How does a small antibody domain grip a largely helical surface where greasy side chains lie among charged ones? Covering the first kind is usually favorable, while covering the second strips away water that the binder must somehow make up for. That is the problem posed by this site on a toxin from Brevundimonas, and the binder here is a nanobody. All structures and effects on binding below are a computer model's plausible guesses, not measurements.

The target toxin: MSGYRLSKEASEDLVAIYIQGHDQFGPRQADRYQDELDALFRRLAASPGMARLRLEYDPPIRVFAFKAHVIVYDQEHDGVLIQRVRHGHEDWQGATGDERSEP

The starting nanobody: EVQLVESGGGLVQPGGSLTLSCAASGFTFSETVMAWYRQAPGKKRELVAAITRSGAASYMDSVKGRFTISRDNAKNSVYLQMNSLRAEDTAVYYCARLRAPALRADSWGQGTLVTVSS

Predicted structure:
């Protein structure tokens, strides 16, 4: 049974997106976009290979573009983990430094 | 049955402070995202602040720095501390549960009125 989980950061990203959507477009549009993201995450969980695996990250991740956002996710045994939901391409491109930080 | 009961609203002068509370029951509170919304007369209901299961908070720009959302999982409660209140903060404030993981509001309280008048 496939499904998706949200990282702490992805949950924070989604709340921020929802607030921005409310601010810019009103509650109905914000609700619709969240529904579309939920549907997308379920689709990614069902077919994790929709985006190519990027081995340059540890753990390996996948990146899928959707409208104004980029979904960063990785495959799990029974689905996907949504790592980040970032606006455009800028923020996820910078995530390499965070993921490569020394313990 | 999901129940959300807001309290703490009232009349306050500009620059004043007020703390809203929301008591929750009928669901696993510690595993949900909670939020405050508000609706001013003649305006659409808008999100004010949200708080994740882990306690991370996000705020609308209009209230950032003035409002603080918090939660107490032992008391199944979420709070909104409102400082430096302005006339434009006058609204009915609603507590809401956001359905994880899509973060869509699926349950609302009855609301509590906050009036900020000079």
């Amino acid at each position: 049974m496939s499904g998706y989980r949200l990282s702490k950061e992805a949950s924070e990203d989604l709340v921020a997106i929802y607030i921005q959507g409310h601010d810019q477009f009103g509650p109905r549009q914000a609700d619709r976009y969240q529904d579309e993201l939920d549907a997308l995450f379920r689709r990614l969980a069902a077919s994790p290979g929709m985006a190519r695996l990027r081995l340059e990250y540890d753990p390996p991740i996948r990146v899928f573009a959707f409208k104004a956002h980029v979904i960063v996710y990785d495959q799990e045994h029974d689905g996907v983990l949504i790592q980040r939901v970032r606006h455009g391409h800028e923020d996820w491109q910078g995530a390499t430094g965070d993921e490569r930080s020394e313990p | 049955e999901v129940q959300l009961v807001e309290s703490g609203g009232g009349l306050v002068q500009p620059g004043g402070s007020l703390t809203l509370s929301c008591a929750a029951s009928g669901f696993t509170f510690s595993e949900t995202v909670m939020a405050w919304y508000r609706q001013a007369p003649g305006k659409k209901r808008e999100l004010v602040a949200a708080i994740t299961r882990s306690g991370a908070a996000s705020y609308m720009d209009s209230v950032k720095g003035r409002f603080t959302i918090s939660r107490d999982n032992a008391k199944n409660s979420v709070y909104l501390q409102m400082n430096s209140l302005r006339a434009e903060d006058t609204a009915v404030y609603y507590c809401a549960r956001l359905r994880a993981p899509a973060l869509r509001a699926d349950s609302w309280g009855q609301g509590t009125l906050v009036t900020v008048s000079s």

Residues are numbered sequentially along each chain, not by an antibody scheme. Every swap is in the nanobody, and each round is compared with the reference, the best design so far.

Round 1 begins in the CDR2 loop, where Ala50 grazes toxin Val15 and Ala56 rests on toxin Glu12. What does A50V/A56K do?

Prediction: Binding is expected to stay about level, so the reference stands. Val50 reaches toxin Val15 and Ile19, and Lys56 lies against Glu12 without forming a salt bridge. The added contact brings no evident net gain.

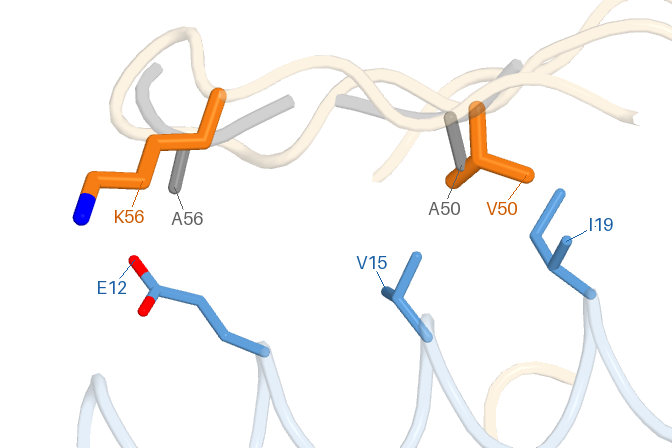
A50V/A56K beside toxin Glu12, Val15 and Ile19, with old side chains gray, new ones orange and target residues blue. Only one of the repeated predictions is pictured each time, with dashes for its possible hydrogen bonds; a bond that most other predictions lack is treated as absent in the text.

In CDR3, Arg104 forms a salt bridge with toxin Asp35. How does R104L fare?

Prediction: It is expected to hurt. The nanobody can no longer be placed reliably on the toxin, probably because leucine offers the aspartate neither charge nor hydrogen bonds.

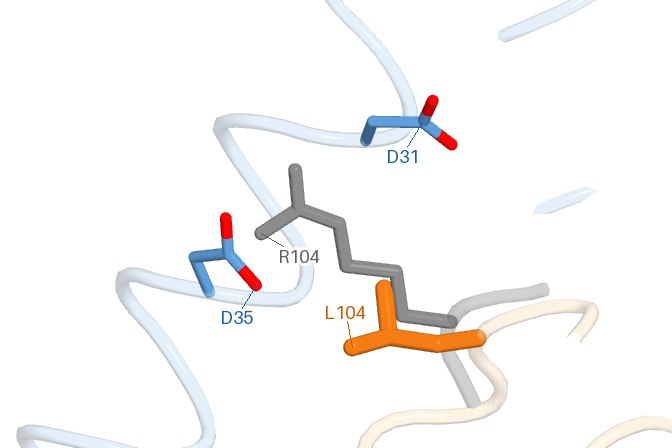
R104L near toxin Asp31 and Asp35.

What about A102L/R104Q, which enlarges the alanine lying against toxin Asp38 and gives Asp35 a neutral, polar partner?

Prediction: This pair is also expected to hurt, and its binding geometry is uncertain. The lost charge is a plausible cause, though this round cannot separate the swaps.

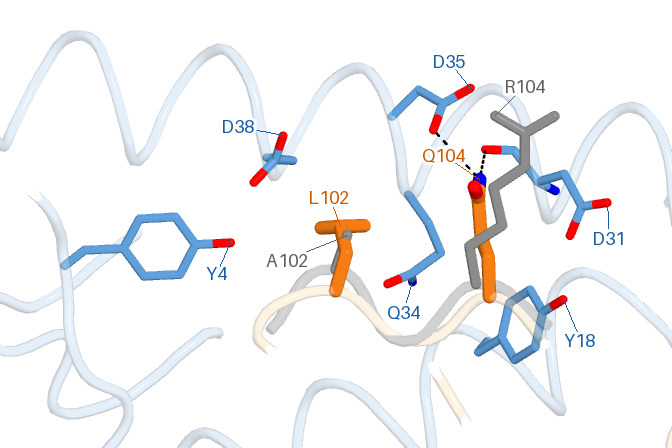
A102L/R104Q among toxin Asp31, Gln34, Asp35 and Asp38.

Ser58 in CDR2 touches toxin Ile19, and Ala102 touches toxin Asp38. What happens when S58W/A102Y makes both aromatic?

Prediction: The rings are expected to hurt. No dependable complex emerges, perhaps because one or both are too bulky for their surroundings.

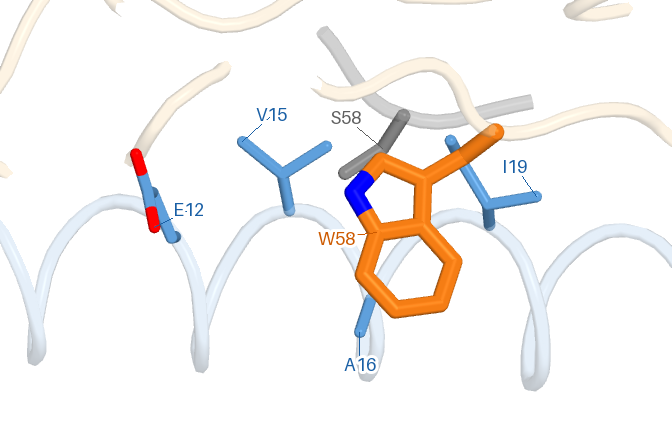
S58W beside toxin Glu12, Val15, Ala16 and Ile19.

Thr52 in CDR2 only brushes toxin Ser11, Glu12 and Val15. Does T52N matter?

Prediction: Yes, it is expected to hurt, leaving the nanobody's placement unresolved. Asparagine lacks threonine's methyl group and branches farther from the backbone, which may suit the approach to toxin Val15 poorly.

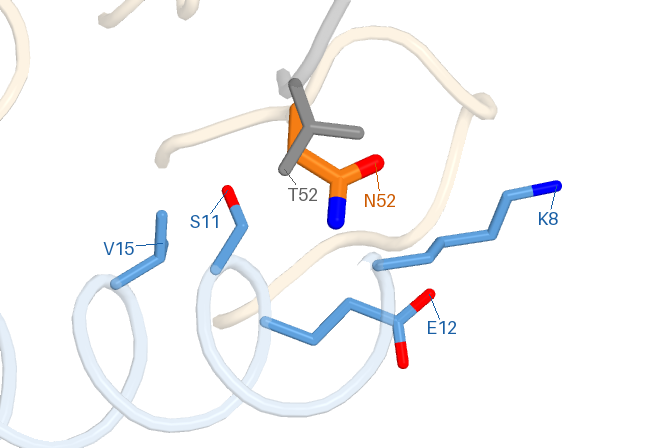
T52N near toxin Lys8, Ser11, Glu12 and Val15.

And T52V, which replaces the hydroxyl of that same lightly engaged threonine with a methyl?

Prediction: Little change is expected, and the threonine stays. Val52 sits against toxin Glu12 and Val15. Together with round 5, this suggests that a compact, branched shape matters more here than the hydroxyl.

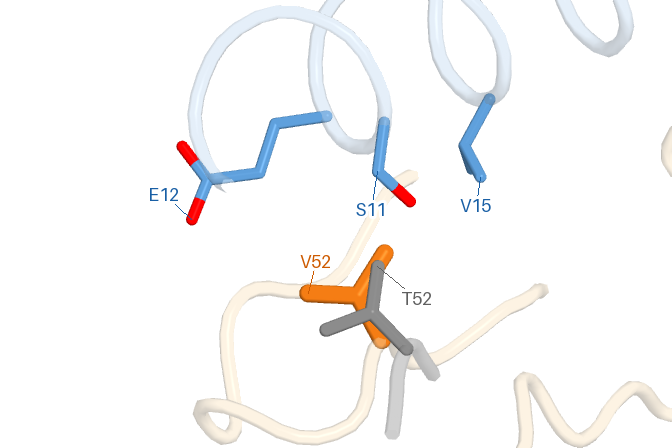
T52V beside toxin Ser11, Glu12 and Val15.

Farther along CDR2, Ser54 skims toxin Lys8 while Ala56 meets toxin Glu12. What comes of introducing two amides with S54Q/A56N?

Prediction: They are expected to hurt. There are no trustworthy new contacts to explain why, although this stretch of loop may prefer small residues at one position or fit an amide poorly at the other.

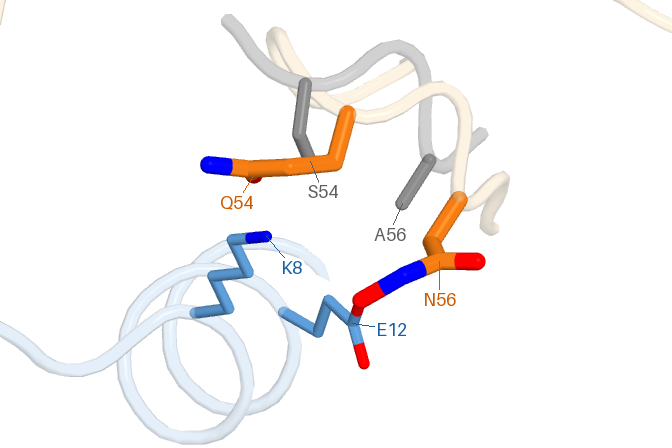
S54Q/A56N near toxin Lys8 and Glu12.

A50L/R104Y enlarges the alanine beside toxin Val15 and replaces the arginine paired with toxin Asp35. How does it compare?

Prediction: The combination is expected to hurt, with no settled arrangement on the toxin. Tyrosine can donate a hydrogen bond but carries no positive charge, which may be the trouble. Leu50 could also contribute.

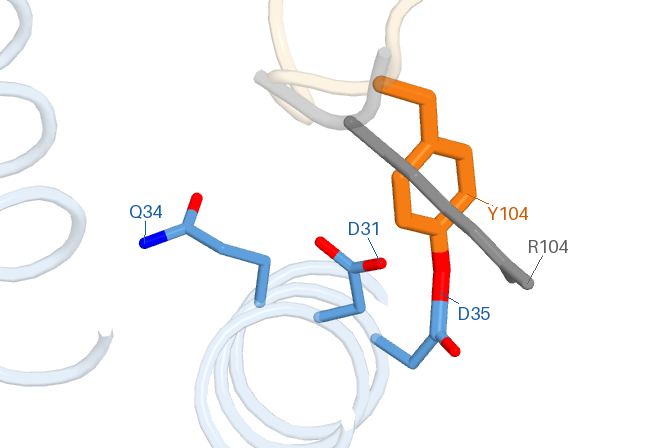
R104Y beside toxin Asp31, Gln34 and Asp35.

In CDR3, Pro101 lies against toxin Tyr4 and Leu6, and Leu103 against toxin Leu14 and Val15. What does P101L/L103K do?

Prediction: It is expected to hurt, and the modelled docking becomes doubtful. Removing proline may loosen the loop, while lysine would bring a charge onto a greasy patch.

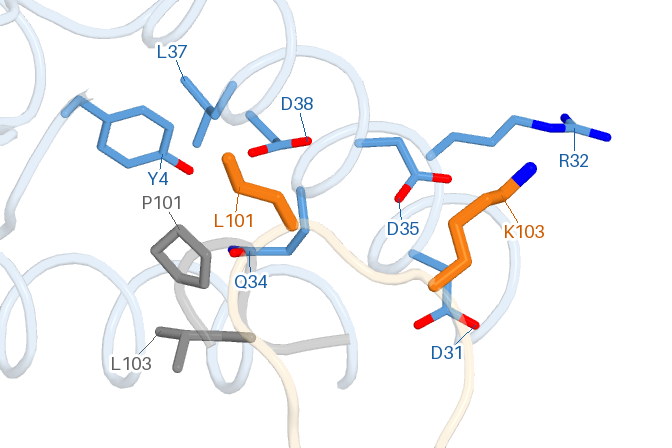
P101L/L103K laid onto the earlier design's pose, near toxin Tyr4, Asp31, Gln34, Asp35 and Asp38.

Round 10 returns to Ala102 and its contact with toxin Asp38. What does A102L do alone?

Prediction: This swap is expected to help greatly, and the variant becomes the reference. Leu102 still touches Asp38, but new hydrogen bonds appear elsewhere: from the Pro101 backbone to toxin Gln34, from Arg104 to the backbone of toxin Asp31, and from the Asp61 backbone to toxin Asp23. Nanobody Met60 loses contact with toxin Ile19. The larger side chain seems to seat the loop better, which suggests that R104Q was the liability in round 3.

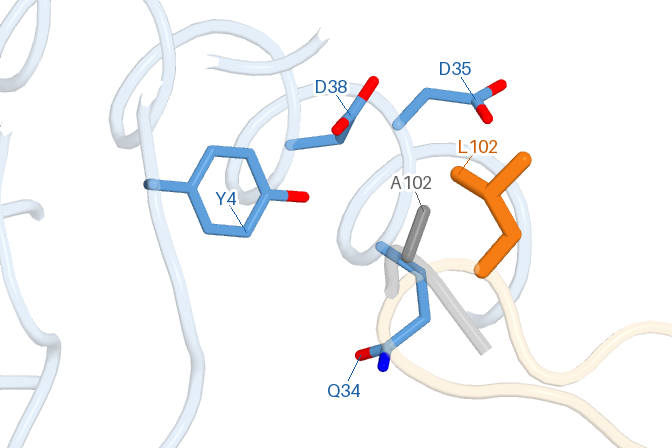
A102L among toxin Tyr4, Gln34, Asp35 and Asp38.

Pro101 now touches toxin Tyr4 and Asp38 besides bonding to Gln34, and Ser58 remains on toxin Ile19. How does S58L/P101S fare?

Prediction: It is expected to hurt badly, with no clear binding mode. Serine lacks the ring that probably holds CDR3 in shape, though Leu58 may share the blame.

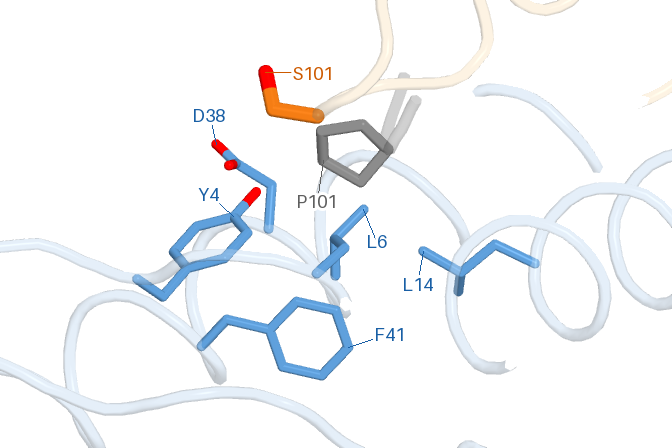
P101S near toxin Tyr4, Leu6, Leu14, Asp38 and Phe41.

In this reference, Arg104 forms salt bridges with toxin Asp31 and Asp35 and bonds to the Asp31 backbone. What follows from R104H?

Prediction: Histidine is expected to hurt a great deal, and the complex becomes uncertain. Shorter and mostly uncharged at neutral pH, it probably cannot serve the aspartates as arginine does.

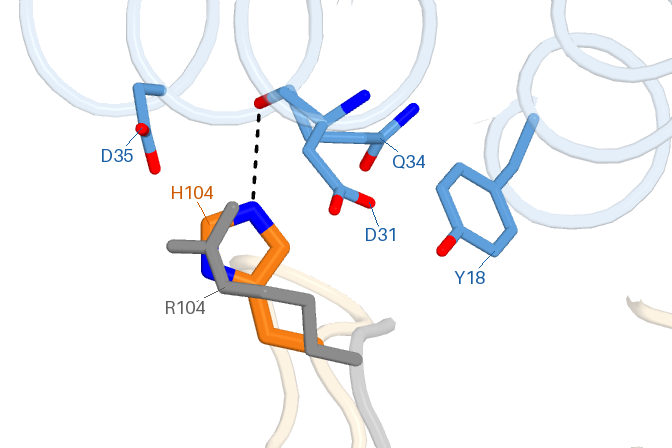
R104H beside toxin Tyr18, Asp31, Gln34 and Asp35.

Arg53 has no lasting contact with the toxin, while Ser58 touches its Ile19. What if R53D/S58R rearranges the charges of CDR2?

Prediction: The pair is expected to help, and both swaps enter the reference. Arg58 stretches across toxin Val15, Ala16 and Ile19, nanobody Ser54 settles against toxin Lys8, and Asp53 has no steady partner. The gain could reflect arginine's wider reach, an indirect effect of Asp53 on the loop, or both.

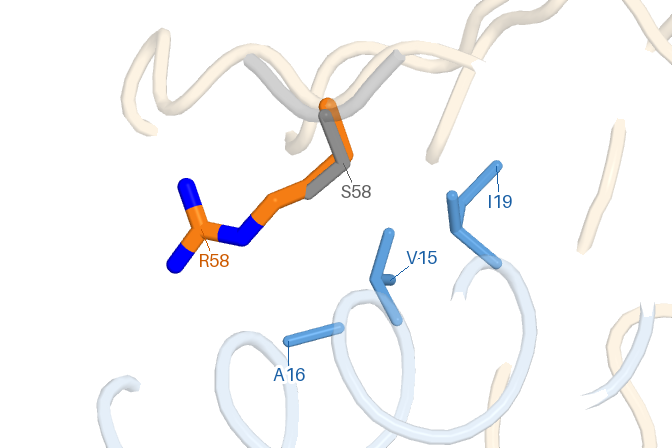
S58R beside toxin Val15, Ala16 and Ile19.

With Arg58 lying over toxin Val15, Ala16 and Ile19, what does R58W bring?

Prediction: Tryptophan is expected to hurt severely. It touches the same residues, while Ser54 loses toxin Lys8. The contacts hardly explain so large a drop, but a rigid ring may displace the loop where a flexible arginine can adapt.

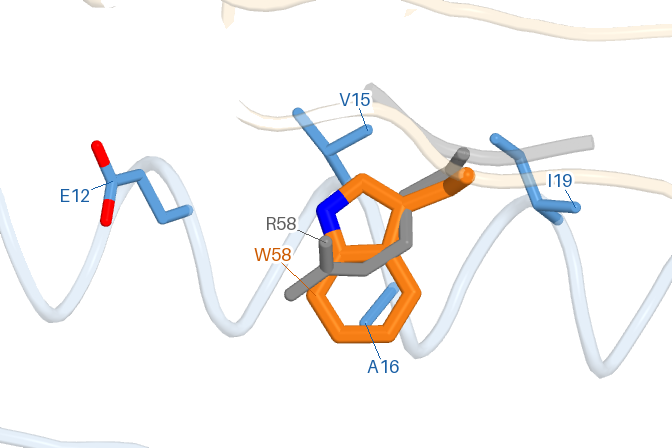
R58W near toxin Glu12, Val15, Ala16 and Ile19.

R58S/R104L replaces both the arginine on that patch and the one engaging toxin Asp31 and Asp35. What is the result?

Prediction: The pair is expected to hurt heavily, and no convincing placement remains. Since R104L was unfavorable alone in round 2, the lost salt bridge is the leading suspect.

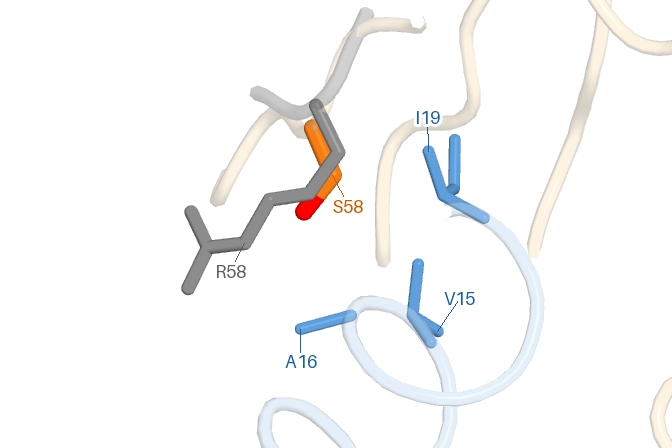
R58S beside toxin Val15, Ala16 and Ile19.

Ala100 in CDR3 sits just within reach of toxin Leu6, Ser11 and Leu14. What happens when R58S/A100M lengthens it and takes the arginine off toxin Val15, Ala16 and Ile19?

Prediction: Together the swaps are expected to help, giving a new reference. Ser58 keeps only toxin Ile19, while Met100 lies snugly against toxin Leu6, Ser11 and Leu14. Flexible, nonpolar methionine plausibly fills space that alanine left open, although neither swap is tested alone.

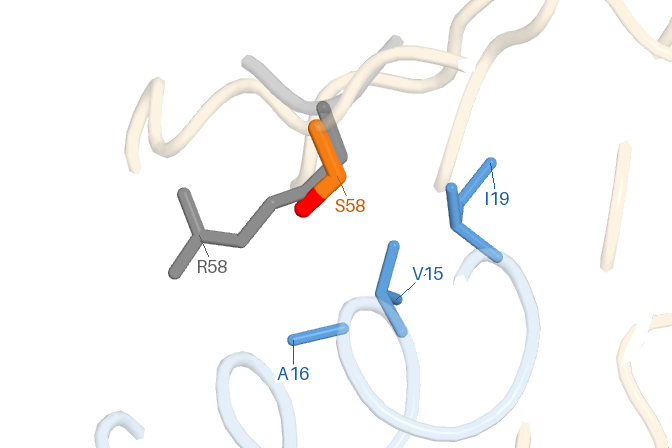
R58S with toxin Val15, Ala16 and Ile19.

Leu102 rests on toxin Asp38, and Leu103 on toxin Leu14, Val15 and Tyr18. How do the aromatics of L102W/L103Y compare?

Prediction: They are expected to hurt sharply, leaving the docking unresolved. One or both rings may overfill spaces that leucine already fits.

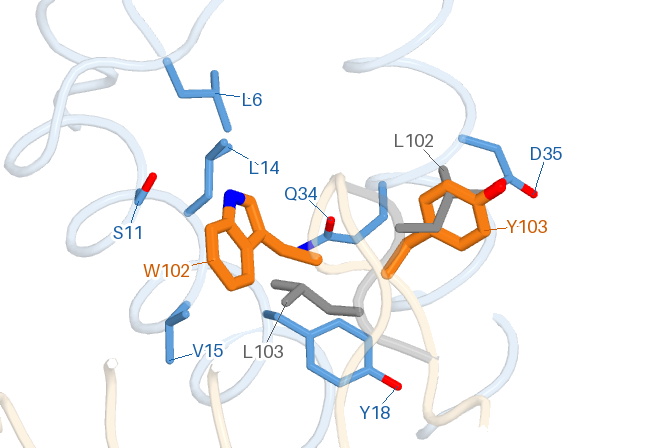
L102W/L103Y among toxin Leu14, Val15, Tyr18, Gln34 and Asp35.

Ser58 again touches only toxin Ile19. What does the nonpolar swap S58I do?

Prediction: It is expected to hurt, even though Ile58 covers toxin Val15, Ala16 and Ile19. Arginine and tryptophan reach those same residues, so the contacts alone do not explain this position's preferences.

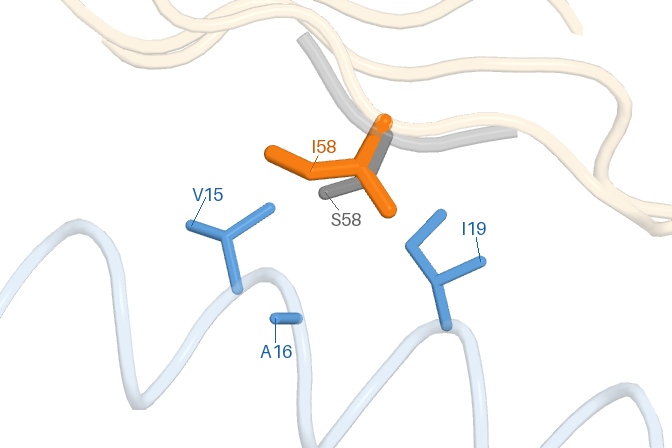
S58I beside toxin Val15, Ala16 and Ile19.

Thr52 now sits against toxin Glu12 and Val15, and Leu103 against toxin Leu14, Val15 and Tyr18. What about T52N/L103Y?

Prediction: This is expected to hurt greatly, and the model finds no reliable fit. T52N was unfavorable alone, and Tyr103 may add crowding around the same toxin valine.

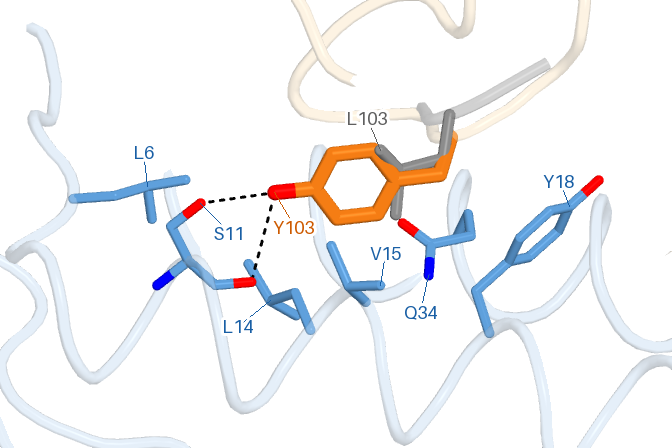
L103Y near toxin Leu14, Val15 and Tyr18.

The best design overall is the reference from round 16. It carries R53D/A100M/A102L and is predicted to bind far better than the start.

Its sequence: EVQLVESGGGLVQPGGSLTLSCAASGFTFSETVMAWYRQAPGKKRELVAAITDSGAASYMDSVKGRFTISRDNAKNSVYLQMNSLRAEDTAVYYCARLRMPLLRADSWGQGTLVTVSS

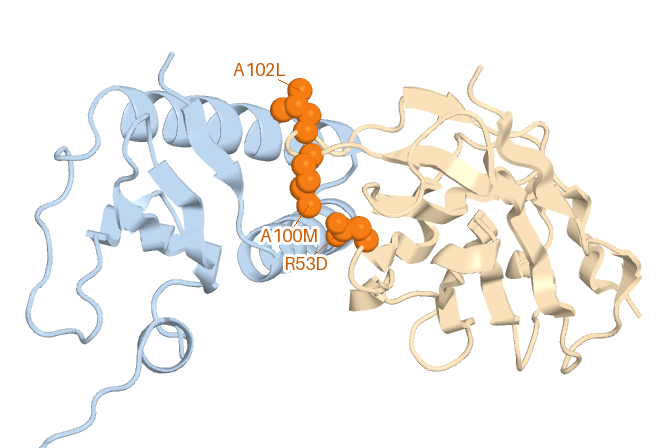
The whole final complex, with the toxin pale blue, the nanobody pale orange and the side chains that differ from the start as orange spheres.

For this target, the predictions favor a CDR3 that matches both the greasy and the acidic parts of the site. Met100 and Leu103 supply nonpolar side chains for the patch formed by toxin Leu6, Leu14, Val15 and Tyr18. Pro101 meets toxin Tyr4 and Gln34 and probably braces the loop. Leucine at 102, against toxin Asp38, gives the clearest gain from a single swap. Position 104 favors arginine, long and positive, opposite toxin Asp31 and Asp35, and every variant replacing it fares worse.

Around that core, the predictions favor a compact, branched threonine or valine at nanobody position 52. Small residues at 54, 56 and 58 line the toxin helix from Lys8 to Ile19, though arginine is also accommodated at 58. Framework Leu47 and Met60, never varied, cover the stretch from toxin Tyr18 to Asp23.

The swaps to avoid are those that remove Arg104 or put asparagine at 52, or tryptophan or isoleucine at 58. Paired swaps also argue, less directly, against losing Pro101, placing aromatics at 102 or 103, or putting lysine at 103. On this surface, touching more of the toxin does not by itself improve predicted binding.